An arginine on a loop stands out at this site on a STAS/SEC14 domain-containing protein from Cytophagales, in the company of a phenylalanine, a methionine and further arginines. The binder is a 75-residue helical minibinder. All structures and outcomes here are computed rather than measured, and real binding may differ.

Target sequence: MQTLFSSAYLYIYLHRTTHPTLELHWLDFVPSADFRACIDELMRLARAHQAKALIADNRLLRALRQADLQWSGDVVFRGLSELGGQRFAAVESLDAMNRMGVQALVATVIPDTALTSQFFTTIEEARAWATAPL

Starting binder sequence: GLEEVLRLLGELAPLEAETETLERLIFAYPPGMTKAAQKRFRKVERELDEVFEQVLNAVQRYAAELEAMGLGPNQ

The two are predicted to dock like this:
């Protein structure tokens, strides 16, 4: 697992398994501008590595403002789907507002994409599912 | 408690409205012409981030109070 990006808010890792998989580790509350910059970098890396799956470890991520959350869903899920991505795995946040927001976002955006999504309580299960053969 | 959550939500709404207005103003003109609005926008965005985090903390405290009284979430 290779580190591709590190900041005060987010680490991004690459799994070089049967298909490229990006894994995000969110660290705490993220101010709006920094959150959007992190998502832009994620999408740059997803294109550069032709990511087939995305793992979001949201355990430490606080709730996001609704506009940022919706924007990120549109950019990430639709963008990943357009690149040929197939899977989105999320490890659920300890923050209940985040969990509700991300669940609603997935339910509203994912059906319009080629992605399959699943929620997990552990990173190990998320990794196993996302990196399993396509 | 709930009063703290409601007070902070009341502080949040006008900040959201101001950022929306400033963002539209900044978008309508070349960047060199809107430096004062850009400076105000950055200030309001910092305030908005601070208040939003306070809302999240207040909600967490209120939820903890409910759970201490045996009133857990329905989920």
């Amino acid at each position: 697992m290779q580190t591709l990006f590190s900041s005060a808010y987010l680490y991004i890792y690459l799994h070089r398994t049967t298909h490229p998989t990006l894994e995000l580790h969110w660290l705490d509350f993220v101010p709006s501008a920094d959150f959007r910059a992190c998502i832009d970098e994620l999408m740059r890396l997803a294109r550069a590595h032709q990511a087939k799956a995305l793992i979001a470890d949201n355990r430490l991520l606080r709730a996001l403002r609704q506009a940022d959350l919706q924007w990120s869903g549109d950019v990430v899920f639709r963008g990943l789907s357009e690149l040929g991505g197939q899977r989105f795995a999320a490890v659920e946040s300890l923050d209940a507002m985040n969990r509700m927001g991300v669940q609603a976002l997935v339910a509203t955006v994912i059906p319009d994409t080629a992605l399959t999504s699943q929620f997990f309580t552990t990173i190990e299960e998320a990794r196993a599912w996302a990196t399993a053969p396509l | 408690g709930l009063e703290e959550v409601l007070r902070l939500l009341g502080e949040l709404a006008p900040l959201e409205a101001e950022t929306e207005t400033l963002e539209r103003l900044i978008f309508a003109y070349p960047p060199g012409m809107t430096k004062a609005a850009q400076k105000r926008f950055r200030k309001v965005e910092r305030e908005l981030d601070e208040v939003f985090e306070q809302v999240l903390n207040a909600v967490q405290r209120y939820a903890a109070e409910l759970e201490a009284m045996g009133l857990g979430p329905n989920q």

The binder initially meets the target through its second helix. Binder residues Glu45, Leu48 and Asp49 gather around target Arg65, while Phe52, Glu53 and Leu56 lie against target Phe29. Farther along, binder Asn57 and Val59 reach target Arg62 and Met97, respectively. Each candidate makes one replacement in the baseline, the best design so far.

Does Leu48→Arg weaken or strengthen the binder's predicted grip on the target?

Result: It weakens it greatly, and Leu48 stays. The leucine rests against target Arg65, whereas the candidate has no reliable bound arrangement. Repulsion between two neighbouring positive side chains is a likely cause.

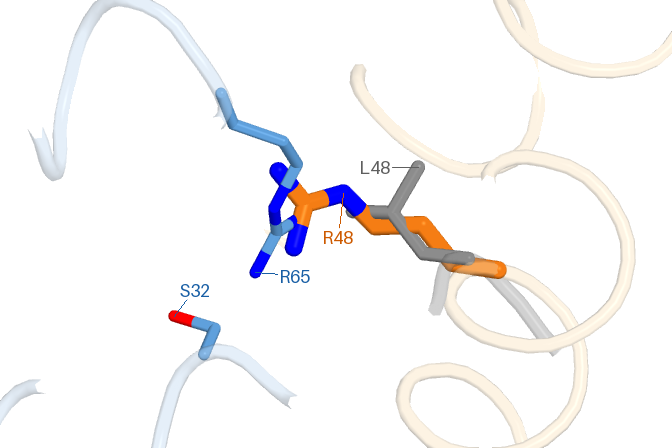
Leu48→Arg, overlaid on the earlier pose near target Ser32 and Arg65, with the old side chain gray, the new one orange and target residues blue. Dashes in these pictures mark polar contacts in a single prediction; the text follows the consensus of the predictions, so the two can differ.

Up, down or flat: where is predicted binding after Glu53→Trp?

Result: Far down, so the baseline stands. Binder Glu53 lies against target Phe29, but with tryptophan the complex cannot be placed with confidence. An aromatic partner for Phe29 is chemically plausible, yet the double ring may be too bulky for this spot.

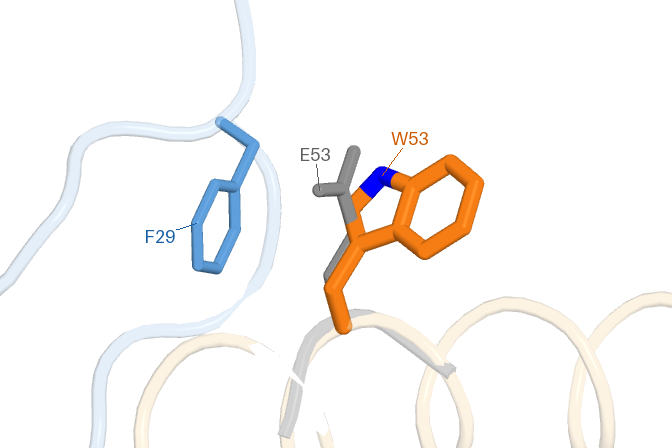
Glu53→Trp beside target Phe29.

How does Glu53→Asn affect the modelled bound state?

Result: It is strongly destabilised, and the candidate is set aside. No dependable pose remains in which to trace the contact with target Phe29. Asparagine has one methylene fewer than glutamate, so it probably offers the ring a polar amide where there was hydrocarbon.

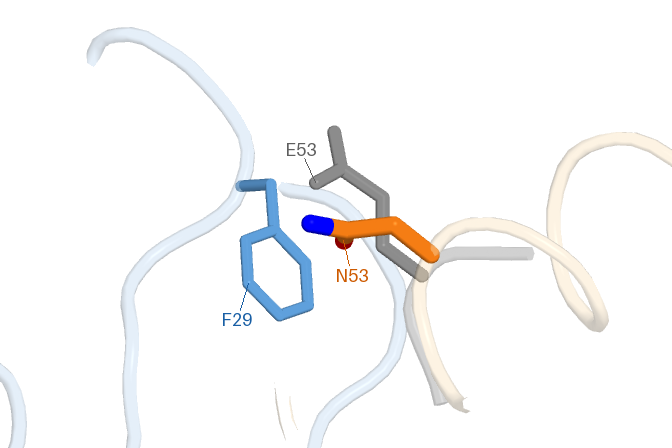
Glu53→Asn, superimposed on the earlier pose, with target Phe29.

In which direction does Glu53→Thr push expected binding?

Result: Sharply downward, leaving the baseline unchanged. The binder's placement is again uncertain. Threonine branches next to the backbone, which tends to disfavour a helix, and its short, partly polar side chain may cover target Phe29 poorly.

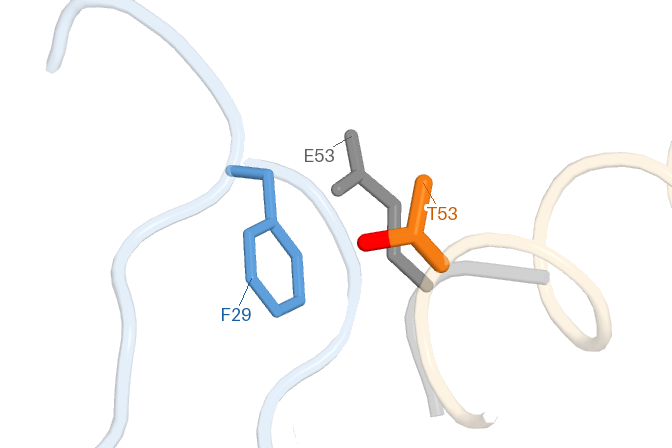
Glu53→Thr, laid over the earlier pose, with target Phe29.

How does the Leu48→Ala candidate compare with the baseline in predicted affinity?

Result: It outperforms the baseline and takes its place. Alanine only grazes target Arg65, where leucine leans against it. Meanwhile, binder Glu45, a helical turn away, gains a hydrogen bond and close contact with target Ser32. The smaller side chain may let this end of the helix settle more comfortably.

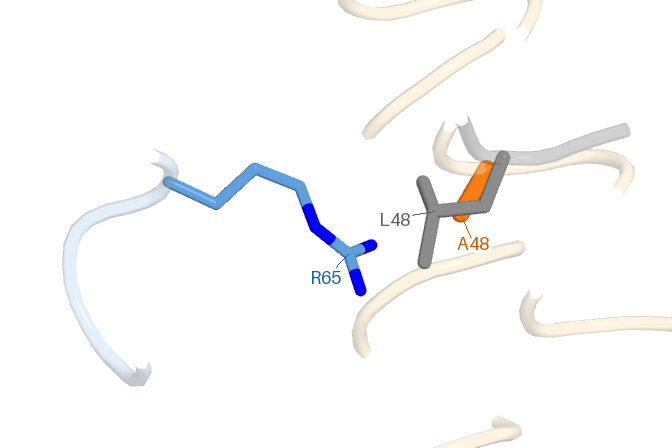
Leu48→Ala next to target Arg65.

Rank Ala48→Glu against the baseline: which is predicted to bind more strongly?

Result: The baseline, so Ala48 is kept. Glutamate restores packing against target Arg65 and adds a salt bridge to it, so the contacts alone do not explain the loss. Crowding, or repulsion from the binder's nearby Glu45 and Asp49, may outweigh the new charge pair.

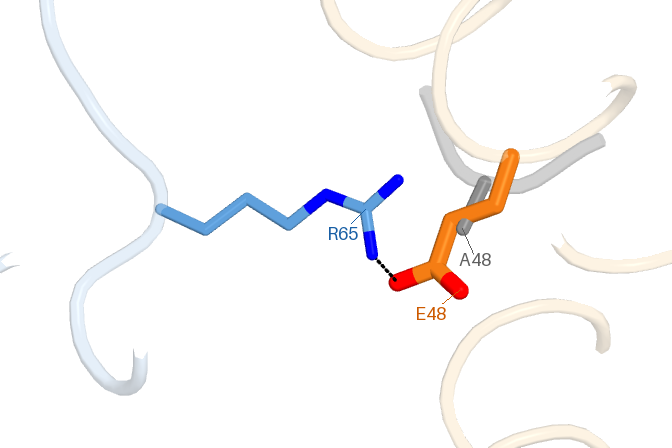
Ala48→Glu next to target Arg65.

Is the modelled grip stronger or weaker with Asn57→Gln?

Result: Much weaker, and Asn57 stays. The asparagine hydrogen-bonds to target Arg62, while the glutamine candidate yields no trustworthy pose. Both side chains end in an amide, which suggests that the group's exact reach matters and one extra methylene misplaces it.

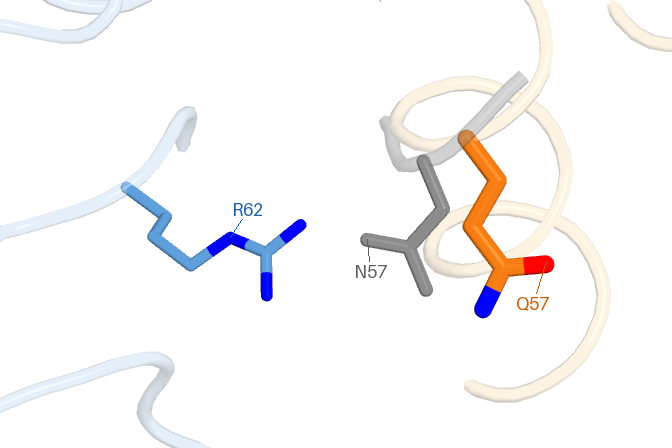
Asn57→Gln with target Arg62.

Does computed binding go up, go down or stay flat after Leu56→Phe?

Result: It goes down steeply, and Leu56 is retained. This leucine nestles among target Phe29, Arg62, Ala63 and Met97. With phenylalanine the docking becomes uncertain, probably because a rigid ring cannot fit a space bounded by so many neighbours, even though it is also hydrophobic.

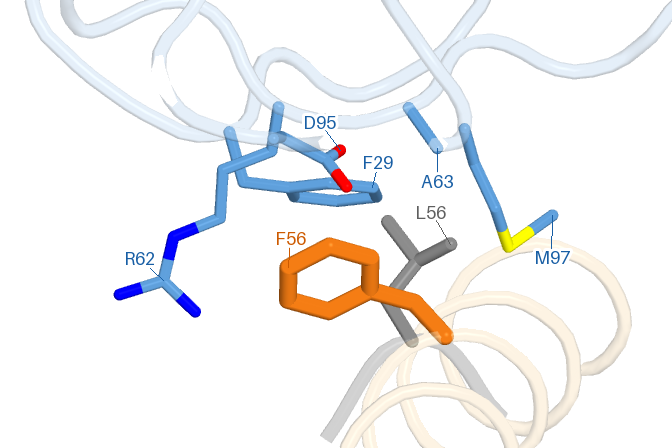
Leu56→Phe among target Phe29, Arg62, Ala63, Asp95 and Met97.

What is the impact of Phe52→Asn on the predicted bound state?

Result: It is severely destabilised, so Phe52 remains. The binder's ring spans target Phe29 and the loop stretch of Ala63, Leu64 and Arg65. A small polar amide presumably cannot replace that broad nonpolar surface, and no convincing complex emerges.

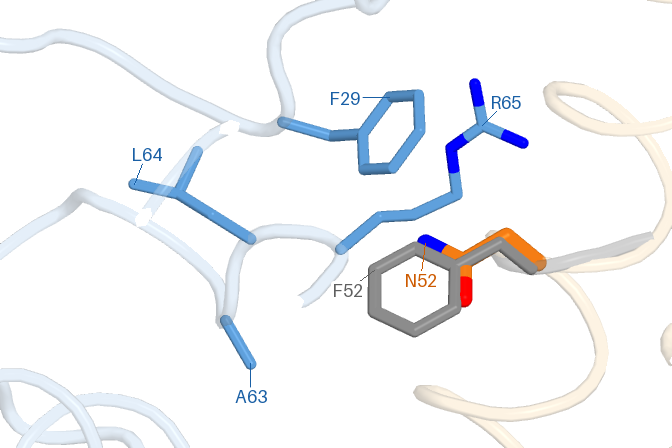
Phe52→Asn, overlaid on the earlier pose, with target Phe29, Ala63, Leu64 and Arg65.

Which way does Glu53→Leu move predicted binding?

Result: Upward, and Leu53 joins Ala48 in the baseline. Both the old and new side chains lie against target Phe29, so the difference seems to be in the quality of that contact. Leucine offers the ring an uncharged hydrocarbon surface, suits a helix better than asparagine or threonine, and is less bulky than tryptophan.

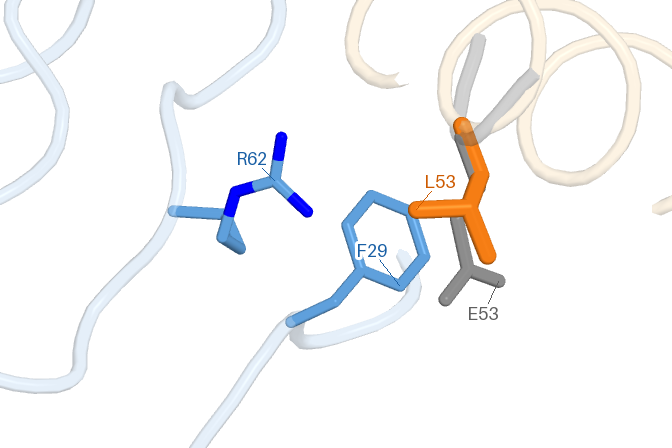
Glu53→Leu with target Phe29 and Arg62.

How does the expected affinity of Gln60→Tyr measure up to the baseline?

Result: It falls short, and Gln60 stays. On the second helix, glutamine only brushes target Arg62. Tyrosine touches target Asp95 and Met97 and forms hydrogen bonds to Asp95 and the backbone of Ala96 and Met97. However, binder Glu45 loses its hold on target Ser32, and binder Leu56 parts from target Phe29. The new contacts may come at the price of shifting the helix out of a better seat.

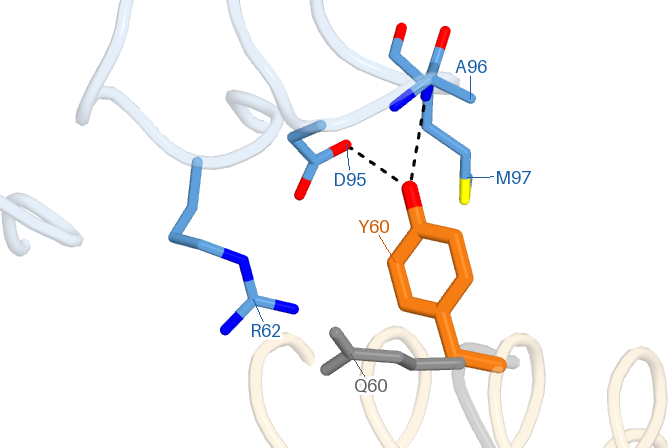
Gln60→Tyr with target Arg62, Asp95, Ala96 and Met97.

Which is the stronger binder in the prediction, Thr19→Glu or the baseline?

Result: The candidate appears stronger, and Glu19 is carried forward. Threonine, on the binder's first helix, has no lasting contact with the target, while glutamate forms a salt bridge with target Arg65. Glutamate at position 48 pairs with the same arginine and fares worse than alanine, so the benefit of a charge seems to depend on where it is anchored.

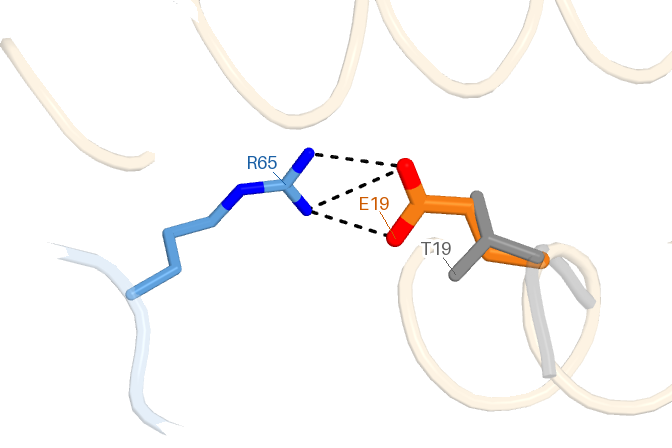
Thr19→Glu with target Arg65.

Does Glu45→Gln tighten or loosen the computed grip?

Result: Neither; it is essentially unchanged, and the baseline keeps Glu45. Glutamine preserves the hydrogen bond and packing with target Ser32 and also touches target Ala33. A neutral amide apparently serves here about as well as a negative charge.

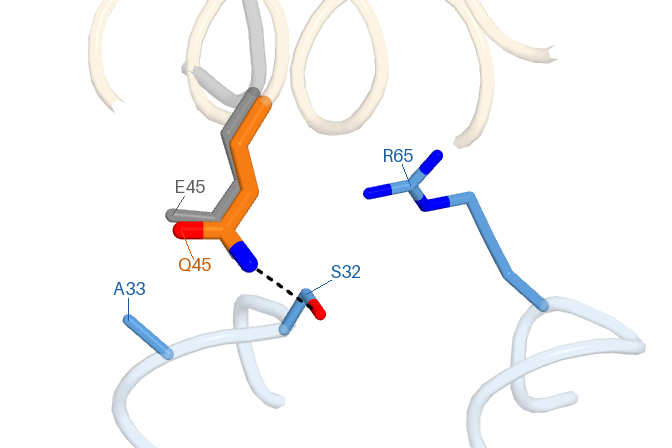
Glu45→Gln with target Ser32, Ala33 and Arg65.

Up, down or flat: what becomes of modelled binding after Asp49→Ser?

Result: Down by a wide margin, so Asp49 stays. The aspartate sits against target Pro31 and Ser32, hydrogen-bonds to the Ser32 backbone and forms a salt bridge with target Arg65. The serine candidate has no well-defined position on the target. Shorter and uncharged, serine probably cannot tie these two parts of the site together.

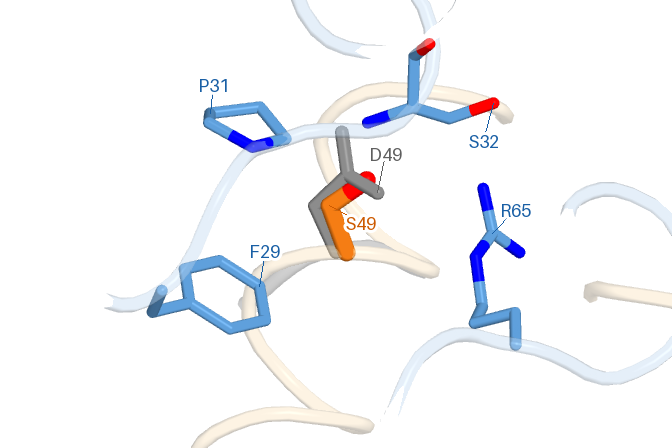
Asp49→Ser, superimposed on the earlier pose, with target Phe29, Pro31, Ser32 and Arg65.

How would you describe the effect of Gln60→Glu on the computed bound state?

Result: It is about as stable as before, and Gln60 is kept. A glancing contact with target Arg62 becomes a salt bridge without any clear benefit. At the edge of the interface, the attraction may do little more than repay the cost of drawing the charges away from water.

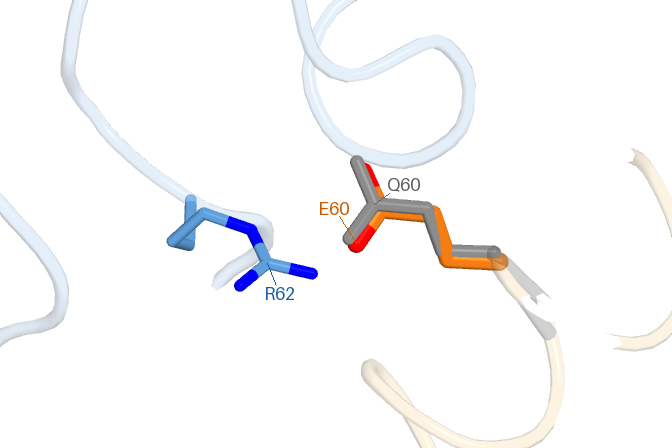
Gln60→Glu with target Arg62.

In which direction does Leu53→Ala shift expected binding?

Result: Downward, so Leu53 remains. Alanine still touches target Phe29, and binder Leu56 gains a backbone hydrogen bond with target Arg62. A lone methyl group likely covers less of the ring than leucine does, a loss that the added bond does not appear to offset.

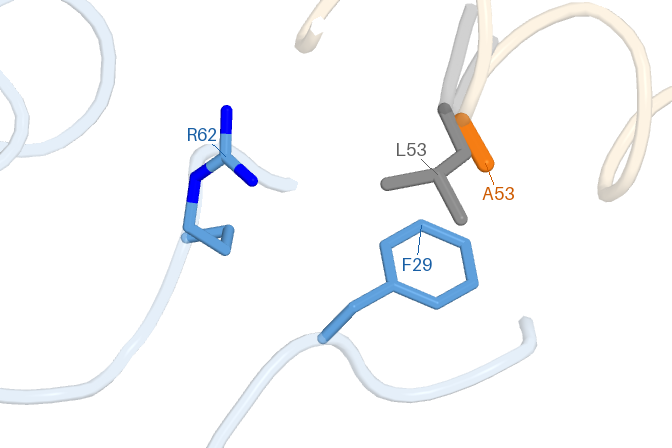
Leu53→Ala with target Phe29 and Arg62.

How does Glu23→Asp compare with the baseline in predicted affinity?

Result: It matches closely, and the baseline stands. Glu23, on the binder's first helix, only skims target Arg36, and the shorter aspartate makes no persistent contact. So marginal an interaction seems to contribute little.

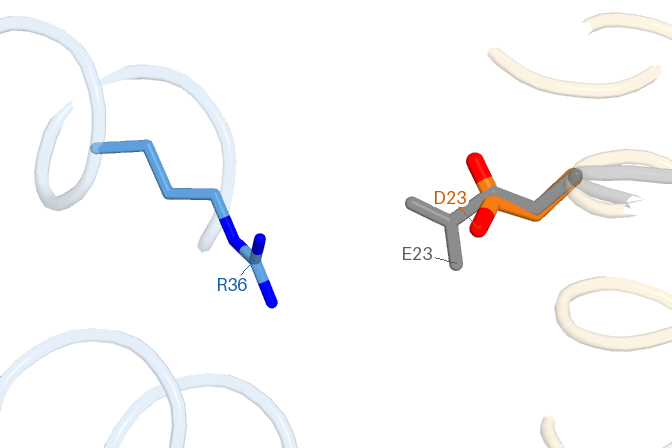
Glu23→Asp with target Arg36.

The best design overall carries Thr19→Glu + Leu48→Ala + Glu53→Leu. It is predicted to bind far better than the starting design, with a confidently modelled interface in which binder Glu16, Glu19 and Asp49 all form salt bridges with target Arg65.

Final binder sequence: GLEEVLRLLGELAPLEAEEETLERLIFAYPPGMTKAAQKRFRKVEREADEVFLQVLNAVQRYAAELEAMGLGPNQ

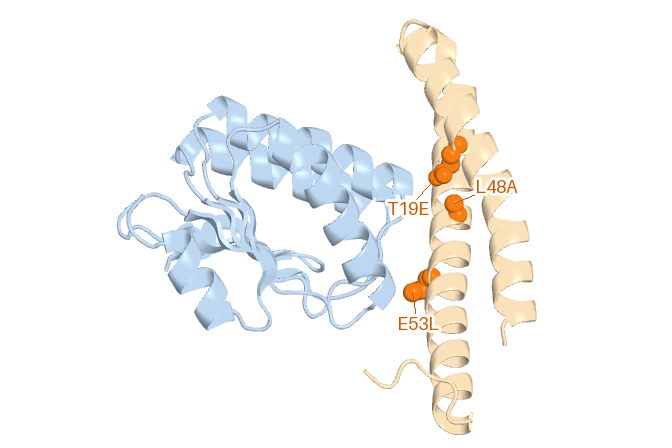
The whole final complex, with the target pale blue, the binder pale orange and the side chains that differ from the start as orange spheres.

For this target, the predictions favour a hydrophobic strip on the binder's second helix, with Phe52, Leu53 and Leu56 covering target Phe29 and the loop from Arg62 to Arg65. Binder Val59 extends the strip to target Met97, though no candidate tests it. Around the strip, they favour closely fitted polar groups: aspartate at 49 to link target Ser32 and Arg65, and asparagine at 57 to meet target Arg62. Near target Arg65, they prefer a small alanine at binder position 48 and a glutamate reaching in from position 19.

The predictions allow glutamate or glutamine at binder positions 45 and 60, and either acid at 23. They argue against arginine or glutamate at 48, serine at 49, asparagine at 52 and a longer amide at 57. They also disfavour short polar residues or alanine in place of Leu53, and the aromatic rings tried at 53, 56 and 60. A side chain's fit to its position appears to matter more here than the contacts it adds.